# Review of a minibinder against a Clostridia CBS domain-containing protein

The starting design was a 66-residue minibinder that laid two helices against a CBS domain-containing protein from Clostridia. All structures and effects described here are a structural model's predictions, plausible but not verified by measurement.

Target: MDNKPNILHEDLAAALQQMGKVVDVTPEDLLRIFDLTLTEVQKRHQTFCHKEWVREIMKSPVITCTPQTTVEAAARILLEKNIHCLPVVEEGEKLVGIVTESDLLFQFSSEPAGSPVKHLFSRKRVQKPGERIGDIMVKHVTTLHPEDSIKKVIHLMLKHGYGRIPVVDQENILVGIVARKDILQFLR

Starting binder: SEEEARRVFIEAIGVLTTFLDLANVFLEKASPEEREQILSIIERAKSARAFYAMLAYGPGGEELLQ

Computed backbone of the complex, before any changes:
């Protein structure tokens, strides 16, 4: 039997091209359509979230570093603890930044066989002896609070493409972290 | 059930794929000033679709969107 997997997609593409010829859609309109699309998708799966609060899915205690931590020391922590990001805190566990494994992996220029060569180029150009986490950390950190809803977590991860979001209290003290995979464990 | 949730996540992947088809049509017709903004929206939609692929198929599921 003749089975053309692309027939519906080709018909849809043709229809969309015809719409493009008649309807002007601004980037603002397209963004609004995207936001509405995410809203409708989230409605369909909200009934599968049996836990309501960030504190119910967040992981703690959180392994952290300080702005004065060297890149080498931070990379050692990530390796020894087998974690992929490191919130940066100052006195009293106040959150001031975040660094990811990808930000730090370039200092491991020795590679196992079969690793992507692009890691070699990235590491050599950024690392200087004694470089501090405070010099490379992301300072605009999107955060959650323990009383935030899981729906907010999913929304922020979808909107910004974040893989992990720190959780802070009302005084900006780090109390936990949520990764995308943590949401999977609570969908039943 | 987990199977019901997976089905809903797969539907989300489809909806976002349709949105990406729409966005690409407008990208082809966009002015130079509009292209950067539309590309940014496309990247956000791709990230969202990858997220639902991970929810539907587990870690690494976004590779199945090829």
């Amino acid at each position: 039997m003749d089975n053309k997997p692309n027939i519906l997609h080709e018909d849809l593409a043709a229809a969309l091209q015809q719409m493009g010829k008649v309807v002007d859609v601004t980037p603002e309109d397209l963004l609004r359509i995207f936001d509405l699309t995410l809203t409708e998708v989230q409605k369909r799966h909200q009934t599968f979230c049996h836990k309501e609060w960030v504190r119910e899915i967040m992981k703690s205690p959180v392994i952290t570093c300080t702005p004065q931590t060297t890149v080498e020391a931070a990379a050692r922590i990530l390796l020894e603890k087998n974690i992929h990001c490191l919130p940066v805190v100052e006195e009293g566990e106040k959150l001031v930044g975040i660094v990811t494994e990808s930000d730090l992996l370039f200092q491991f220029s020795s590679e196992p066989a079969g690793s992507p060569v692009k890691h070699l180029f990235s590491r050599k150009r950024v690392q200087k002896p004694g470089e501090r986490i405070g010099d490379i950390m992301v300072k605009h950190v999107t955060t959650l609070h323990p009383e935030d809803s899981i729906k907010k977590v999913i929304h922020l991860m979808l909107k910004h493409g974040y893989g992990r979001i720190p959780v802070v209290d009302q005084e900006n003290i780090l109390v936990g972290i949520v990764a995308r995979k943590d949401i999977l464990q609570f969908l039943r | 059930s987990e199977e019901e949730a997976r089905r809903v996540f797969i539907e989300a992947i489809g909806v976002l794929t349709t949105f990406l088809d729409l966005a690409n049509v407008f990208l082809e017709k966009a002015s130079p000033e509009e292209r950067e903004q539309i590309l940014s929206i496309i990247e956000r939609a791709k990230s969202a679709r990858a997220f639902y692929a991970m929810l539907a198929y587990g870690p690494g599921g976004e590779e199945l969107l090829q």

The binder's first helix ran from target Phe48 and His45, past Val41, to a hydrophobic patch around Leu30, Ile33 and Phe34. Its second helix covered target Pro27, Leu30 and Phe34, then reached Leu158, Arg180 and Leu184. Each variant was made from the running best and compared with it, and every mutation is in the binder.

## 1. F9Y/R44K

For binding to the target, F9Y/R44K was predicted to be detrimental. Binder Phe9 had packed against target His45 and Leu187, whereas the more polar tyrosine kept only His45. On the second helix, lysine preserved Arg44's contact with target Phe34 but lost its salt bridge to Asp35 and hydrogen bond to the Lys159 backbone. Positive charge alone apparently could not reproduce arginine's contacts, though either mutation could explain the decline.

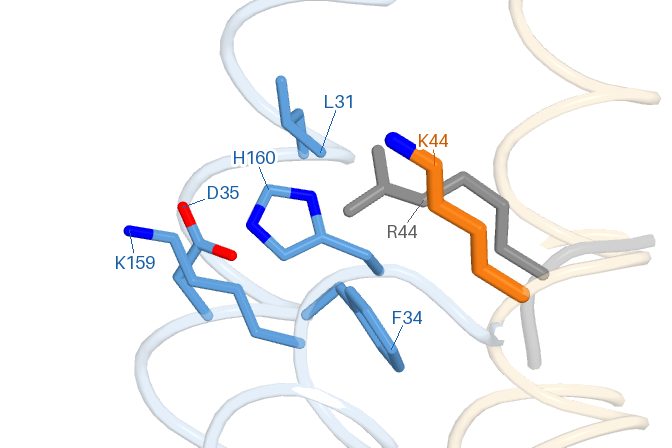
R44K near target Phe34, Asp35 and Lys159, with the old side chain gray, the new one orange and target residues blue. Only one of the repeated predictions is pictured each time, with dashes for its possible hydrogen bonds; some don't hold up in repeat predictions, and the text doesn't count them.

## 2. T18S/F26L

In the T18S/F26L variant, the binder's predicted hold on the target was stronger. Both positions lie on the first helix. Thr18 had only grazed target Leu12, while serine settled against Ala13 and Leu16. Leu26 kept phenylalanine's contact with target Val25 and added Leu30.

Binder Glu11, Val15 and Phe19 also gained contacts with target His9, Leu12 and Leu16, respectively, suggesting that the smaller side chains allowed a closer fit. Binder Arg44 lost its salt bridge to target Asp35, so that bridge seemed dispensable. Both mutations were carried forward.

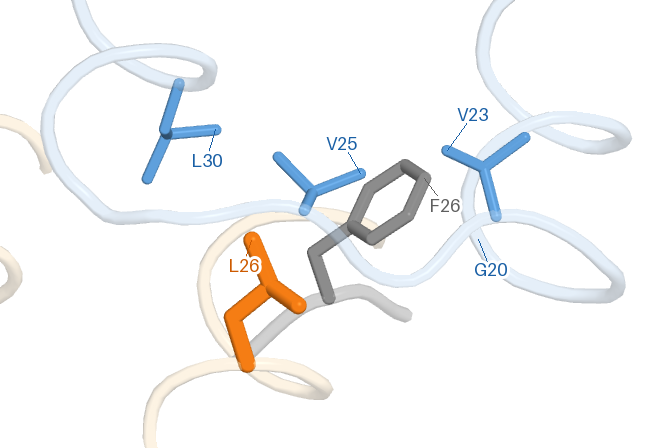
F26L beside target Val23, Val25 and Leu30.

## 3. R44M/F51Y

When R44M/F51Y was introduced, predicted binding weakened sharply, and no reliable bound arrangement emerged. Binder Arg44 had rested on target Phe34 and hydrogen-bonded to the Lys159 backbone, a bond methionine's side chain cannot donate. Binder Phe51 had sat among target Ile154, Met157, Leu158, Arg180 and Ile183, largely nonpolar surroundings where a hydroxyl might be costly to bury. The two effects could not be separated.

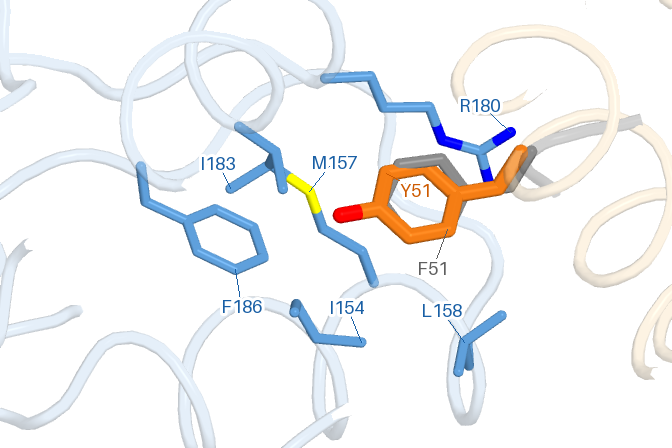
F51Y, overlaid on the earlier design's pose, near target Ile154, Met157, Leu158 and Ile183.

## 4. L16F/F19I

With L16F/F19I, modelled binding was diminished. Binder Leu16 had scarcely reached target Phe34, Thr37 and Leu38, and phenylalanine packed against all three. One turn along, however, isoleucine kept Phe19's contacts with target Ile33 and Phe34 but lost Leu16 and Leu30.

Neighboring contacts shifted too, with binder Val15 trading target His9 and Val41 for Thr37. Moving the aromatic bulk along the first helix may have disturbed its seating.

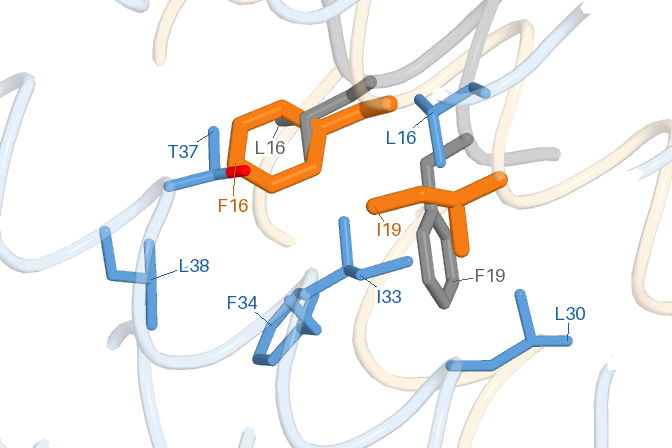
L16F/F19I facing target Leu30, Ile33, Phe34, Thr37 and Leu38.

## 5. A5K/M54R

A5K/M54R strengthened predicted binding. Near the start of the first helix, lysine retained Ala5's contact with target Phe48. Late in the second, arginine kept Met54's contact with target Leu184 but left Arg180 and Lys181.

Elsewhere, binder Phe9 exchanged target Leu187 for Phe48, Arg44 gained target His160 and Ala48 gained Leu158, while binder Val8 and Glu11 lost target His45 and His9. Neither new charge formed a salt bridge with the target, and the contacts gave no clear explanation for the gain. Both mutations joined the running best.

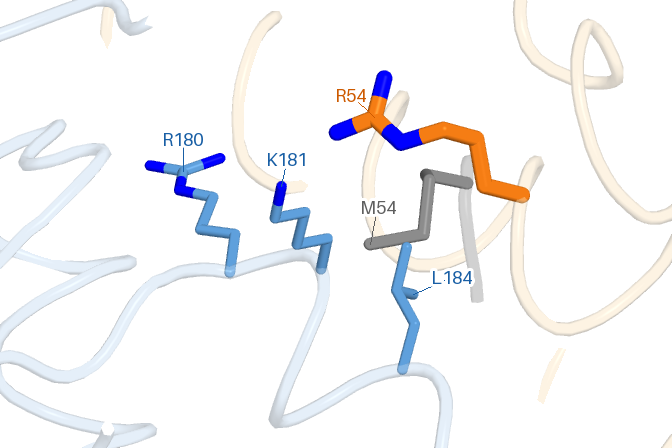
M54R beside target Arg180, Lys181 and Leu184.

## 6. E11K/I38V/L55F

E11K/I38V/L55F strongly disfavored binding in the model, and the binder adopted a different pose. Binder Glu11 had formed a salt bridge with the target's Arg44, but lysine reversed that charge and ended up against His160. Shortening binder Ile38 to valine replaced contacts with target Pro27 and Leu30 with one to Ile33. Binder Leu55 had packed against target Leu184, Leu187 and Arg188, whereas phenylalanine found no stable partner. Three separate anchors changed, so none could be singled out.

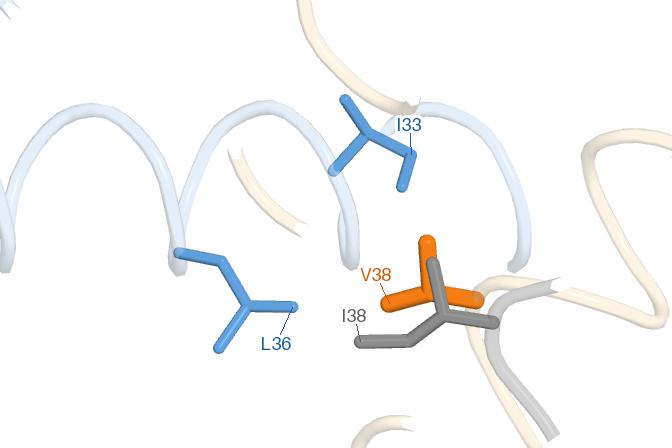
I38V near target Ile33 and Leu36, with the old binder overlaid on the new pose.

## 7. F9Y/L16F

The computed effect of F9Y/L16F on binding was detrimental. Binder Tyr9 kept phenylalanine's contacts with target His45 and Phe48, and binder Phe16 packed against target Phe34, Thr37, Leu38 and Val41, more extensively than leucine had.

On the second helix, Phe51 gained target Ile154, but Arg44 lost His160 and Leu55 lost Arg188. The larger ring at position 16 may have unsettled that helix, although the tyrosine could also have contributed. More local contact did not make a better design.

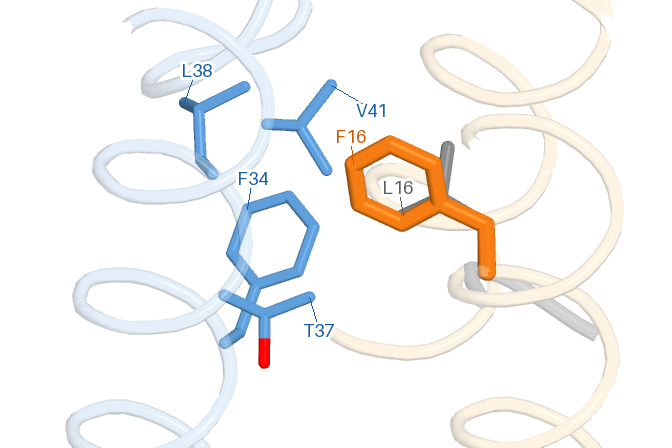
L16F against target Phe34, Thr37, Leu38 and Val41.

## 8. F9L/E11Q/R44I

In the F9L/E11Q/R44I variant, the predicted hold was far weaker, with no dependable docking position. The mutations removed the binder ring that lay on target His45 and Phe48, the negative charge paired with target Arg44, and the long side chain touching target Phe34 and His160. Isoleucine is shorter than arginine, nonpolar and branched near the backbone, so it was probably a poor substitute, but any of the three changes could have mattered.

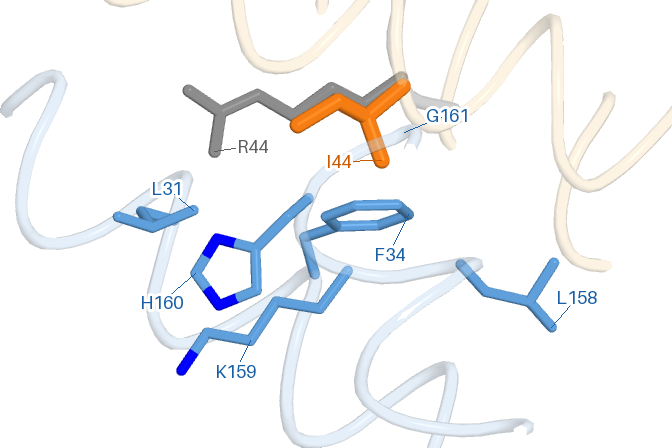
R44I, overlaid on the earlier design's pose, near target Phe34, Lys159 and His160.

## 9. S40R/E43D

Introducing S40R/E43D left predicted binding about the same. Neither second-helix position made lasting contact with the target before or after mutation, which probably explains why an added positive charge and a shorter acid were tolerated. The running best stayed as it was.

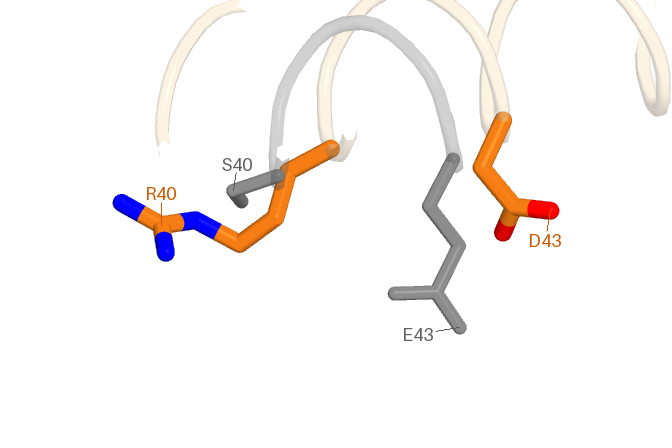
S40R/E43D, with no target residue close enough to be drawn.

## 10. R44M/F51Y

Here R44M/F51Y was examined again, now alongside Lys5 and Arg54. Predicted binding was greatly diminished, and the model could not place the binder with confidence. In the running best, Arg44 touched target Phe34 and His160, while Phe51 lay against Leu158, Ile183, Leu184 and Leu187. The ring's neighbors had shifted but remained hydrophobic, so both the added hydroxyl and the missing arginine were still plausible causes.

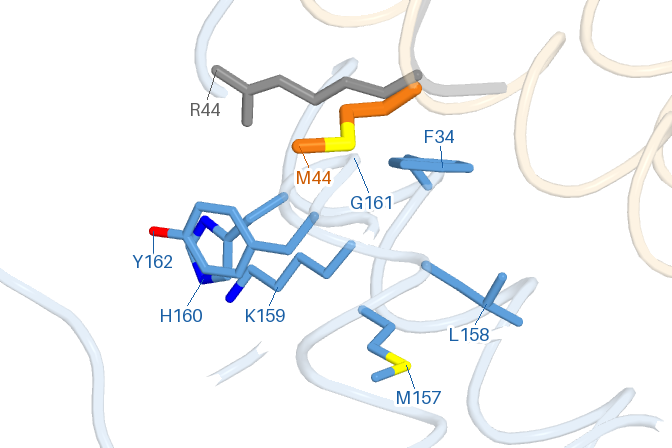
R44M, overlaid on the earlier design's pose, near target Phe34, Leu158, Lys159 and His160.

## 11. E43D/R44M

E43D/R44M markedly weakened predicted binding, leaving no trustworthy pose. Binder Glu43 had no persistent target contact, and E43D had been tolerated in variant 9, which pointed to R44M as the likely cause. Methionine can mimic arginine's nonpolar stem against target Phe34, but it offers no charged, hydrogen-bonding tip to the loop around His160.

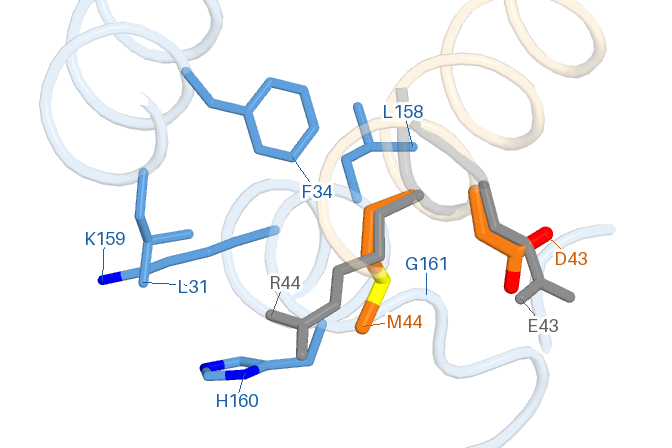
E43D/R44M, overlaid on the earlier design's pose, with target Phe34, Lys159 and His160.

## 12. L16F/S47N

L16F/S47N heavily disfavored predicted binding. Binder Phe16 again packed against target Phe34, Thr37, Leu38 and Val41. On the second helix, Ser47 had hydrogen-bonded to target Arg180, including through the backbone, whereas the larger asparagine only brushed Leu158 and Arg180.

Binder Arg44 again lost target His160, while Phe51 traded Leu187 for Ile154 and Leu55 ceded Arg188 to Pro59. This resembled the shift in variant 7, suggesting that Phe16 disturbed the second helix and that extra bulk at position 47 may have compounded the problem.

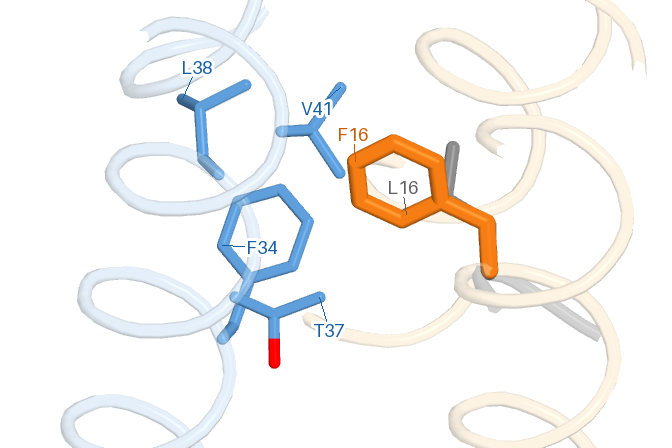
L16F beside target Phe34, Thr37, Leu38 and Val41.

## 13. E2L/L22F/S47G

For predicted binding, E2L/L22F/S47G was beneficial. On the first helix, Phe22 kept leucine's contacts with target Leu16 and Leu30 and extended to Met19 and Val25. Binder Glu2 had only skimmed target Arg188, and leucine there made no lasting contact. Gly47 gave up serine's hydrogen bonds to target Arg180, so those were evidently not essential.

Binder Phe9 also regained target Leu187, and Ser18 formed a hydrogen bond to His9. Fuller coverage of the hydrophobic patch by Phe22 was the most plausible source of the gain, though it was not tested alone. All three mutations were carried forward.

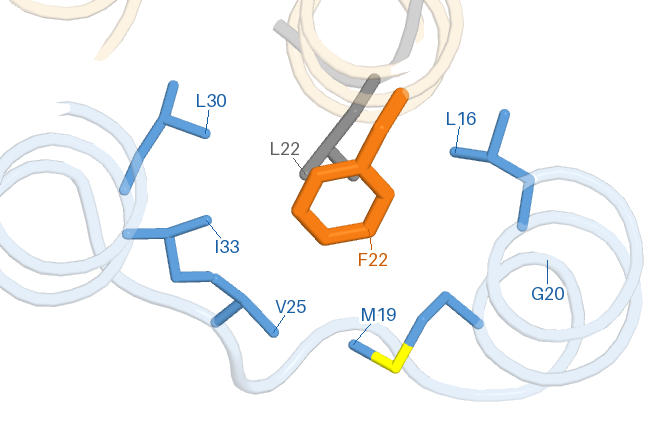
L22F among target Leu16, Met19, Val25 and Leu30.

## 14. A45W/G47Q/L55W

In the A45W/G47Q/L55W variant, the modelled hold was much weaker, and no credible complex emerged. All three mutations enlarged second-helix side chains facing the target: Ala45 had packed against Phe34, Gly47 had lain just within reach of Arg180, and Leu55 had rested on Leu184 and Leu187. Two tryptophans and a glutamine probably exceeded the available space, though their individual effects were unresolved.

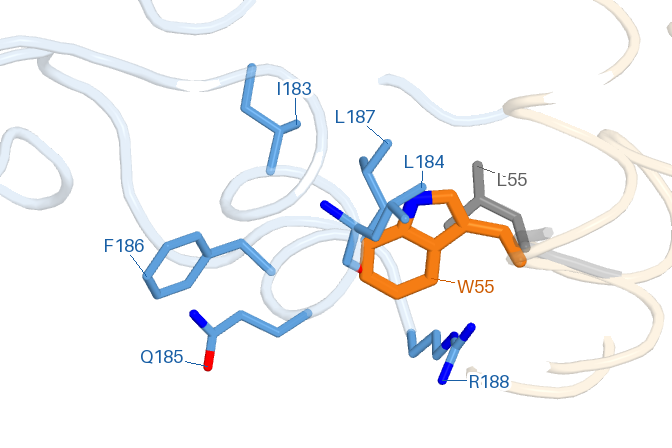
L55W, overlaid on the earlier design's pose, near target Leu184, Leu187 and Arg188.

## 15. F9V/R44M

With F9V/R44M introduced, predicted binding fell steeply, and the binder's placement became uncertain. Valine was probably too short to span target His45, Phe48 and Leu187 as binder Phe9 had. Binder Arg44 had packed against target Phe34 and His160 and again hydrogen-bonded to the Lys159 backbone. Since every earlier variant containing R44M had fared as poorly, the valine's own cost remained unclear.

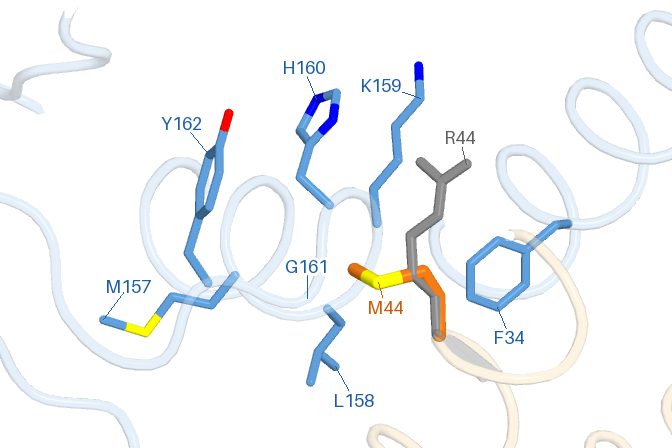
R44M, overlaid on the earlier design's pose, beside target Phe34, Lys159 and His160.

## The best design

Variant 13 was the best overall, carrying E2L/A5K/T18S/L22F/F26L/S47G/M54R. It was predicted to bind far better than the starting design, with a confidently modelled interface.

Final binder: SLEEKRRVFIEAIGVLTSFLDFANVLLEKASPEEREQILSIIERAKGARAFYARLAYGPGGEELLQ

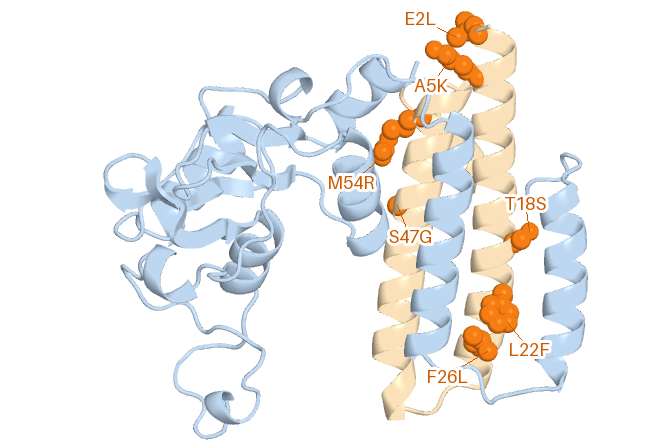
The final complex, with the target pale blue, the binder pale orange and side chains that differ from the start as orange spheres.

## What this target wants

The predictions favored broad hydrophobic coverage of target Leu16, Met19, Val25, Leu30, Ile33 and Phe34, supplied by binder Phe19, Phe22, Leu26, Ile38 and Ile41. Further along, they favored phenylalanine at binder position 9 against target His45, Phe48 and Leu187, and Phe51 and Leu55 against the Leu158, Leu184 and Leu187 surface. Binder Tyr52, never varied, packed against target Val41 and Leu158 and hydrogen-bonded to His45.

The clearest polar preference was for arginine at binder position 44, lying on target Phe34 and reaching Lys159 and His160. Every variant that replaced it fared worse. The best design also retained Glu11 opposite target Arg44, with Ser18 bonded to His9.

The predictions favored small residues at binder positions 45 and 47, and argued against aromatic bulk at 16 and 55 or tyrosine at 9 and 51, although each of those mutations was tested only in combination. Positions 40 and 43, clear of the target, appeared tolerant of change.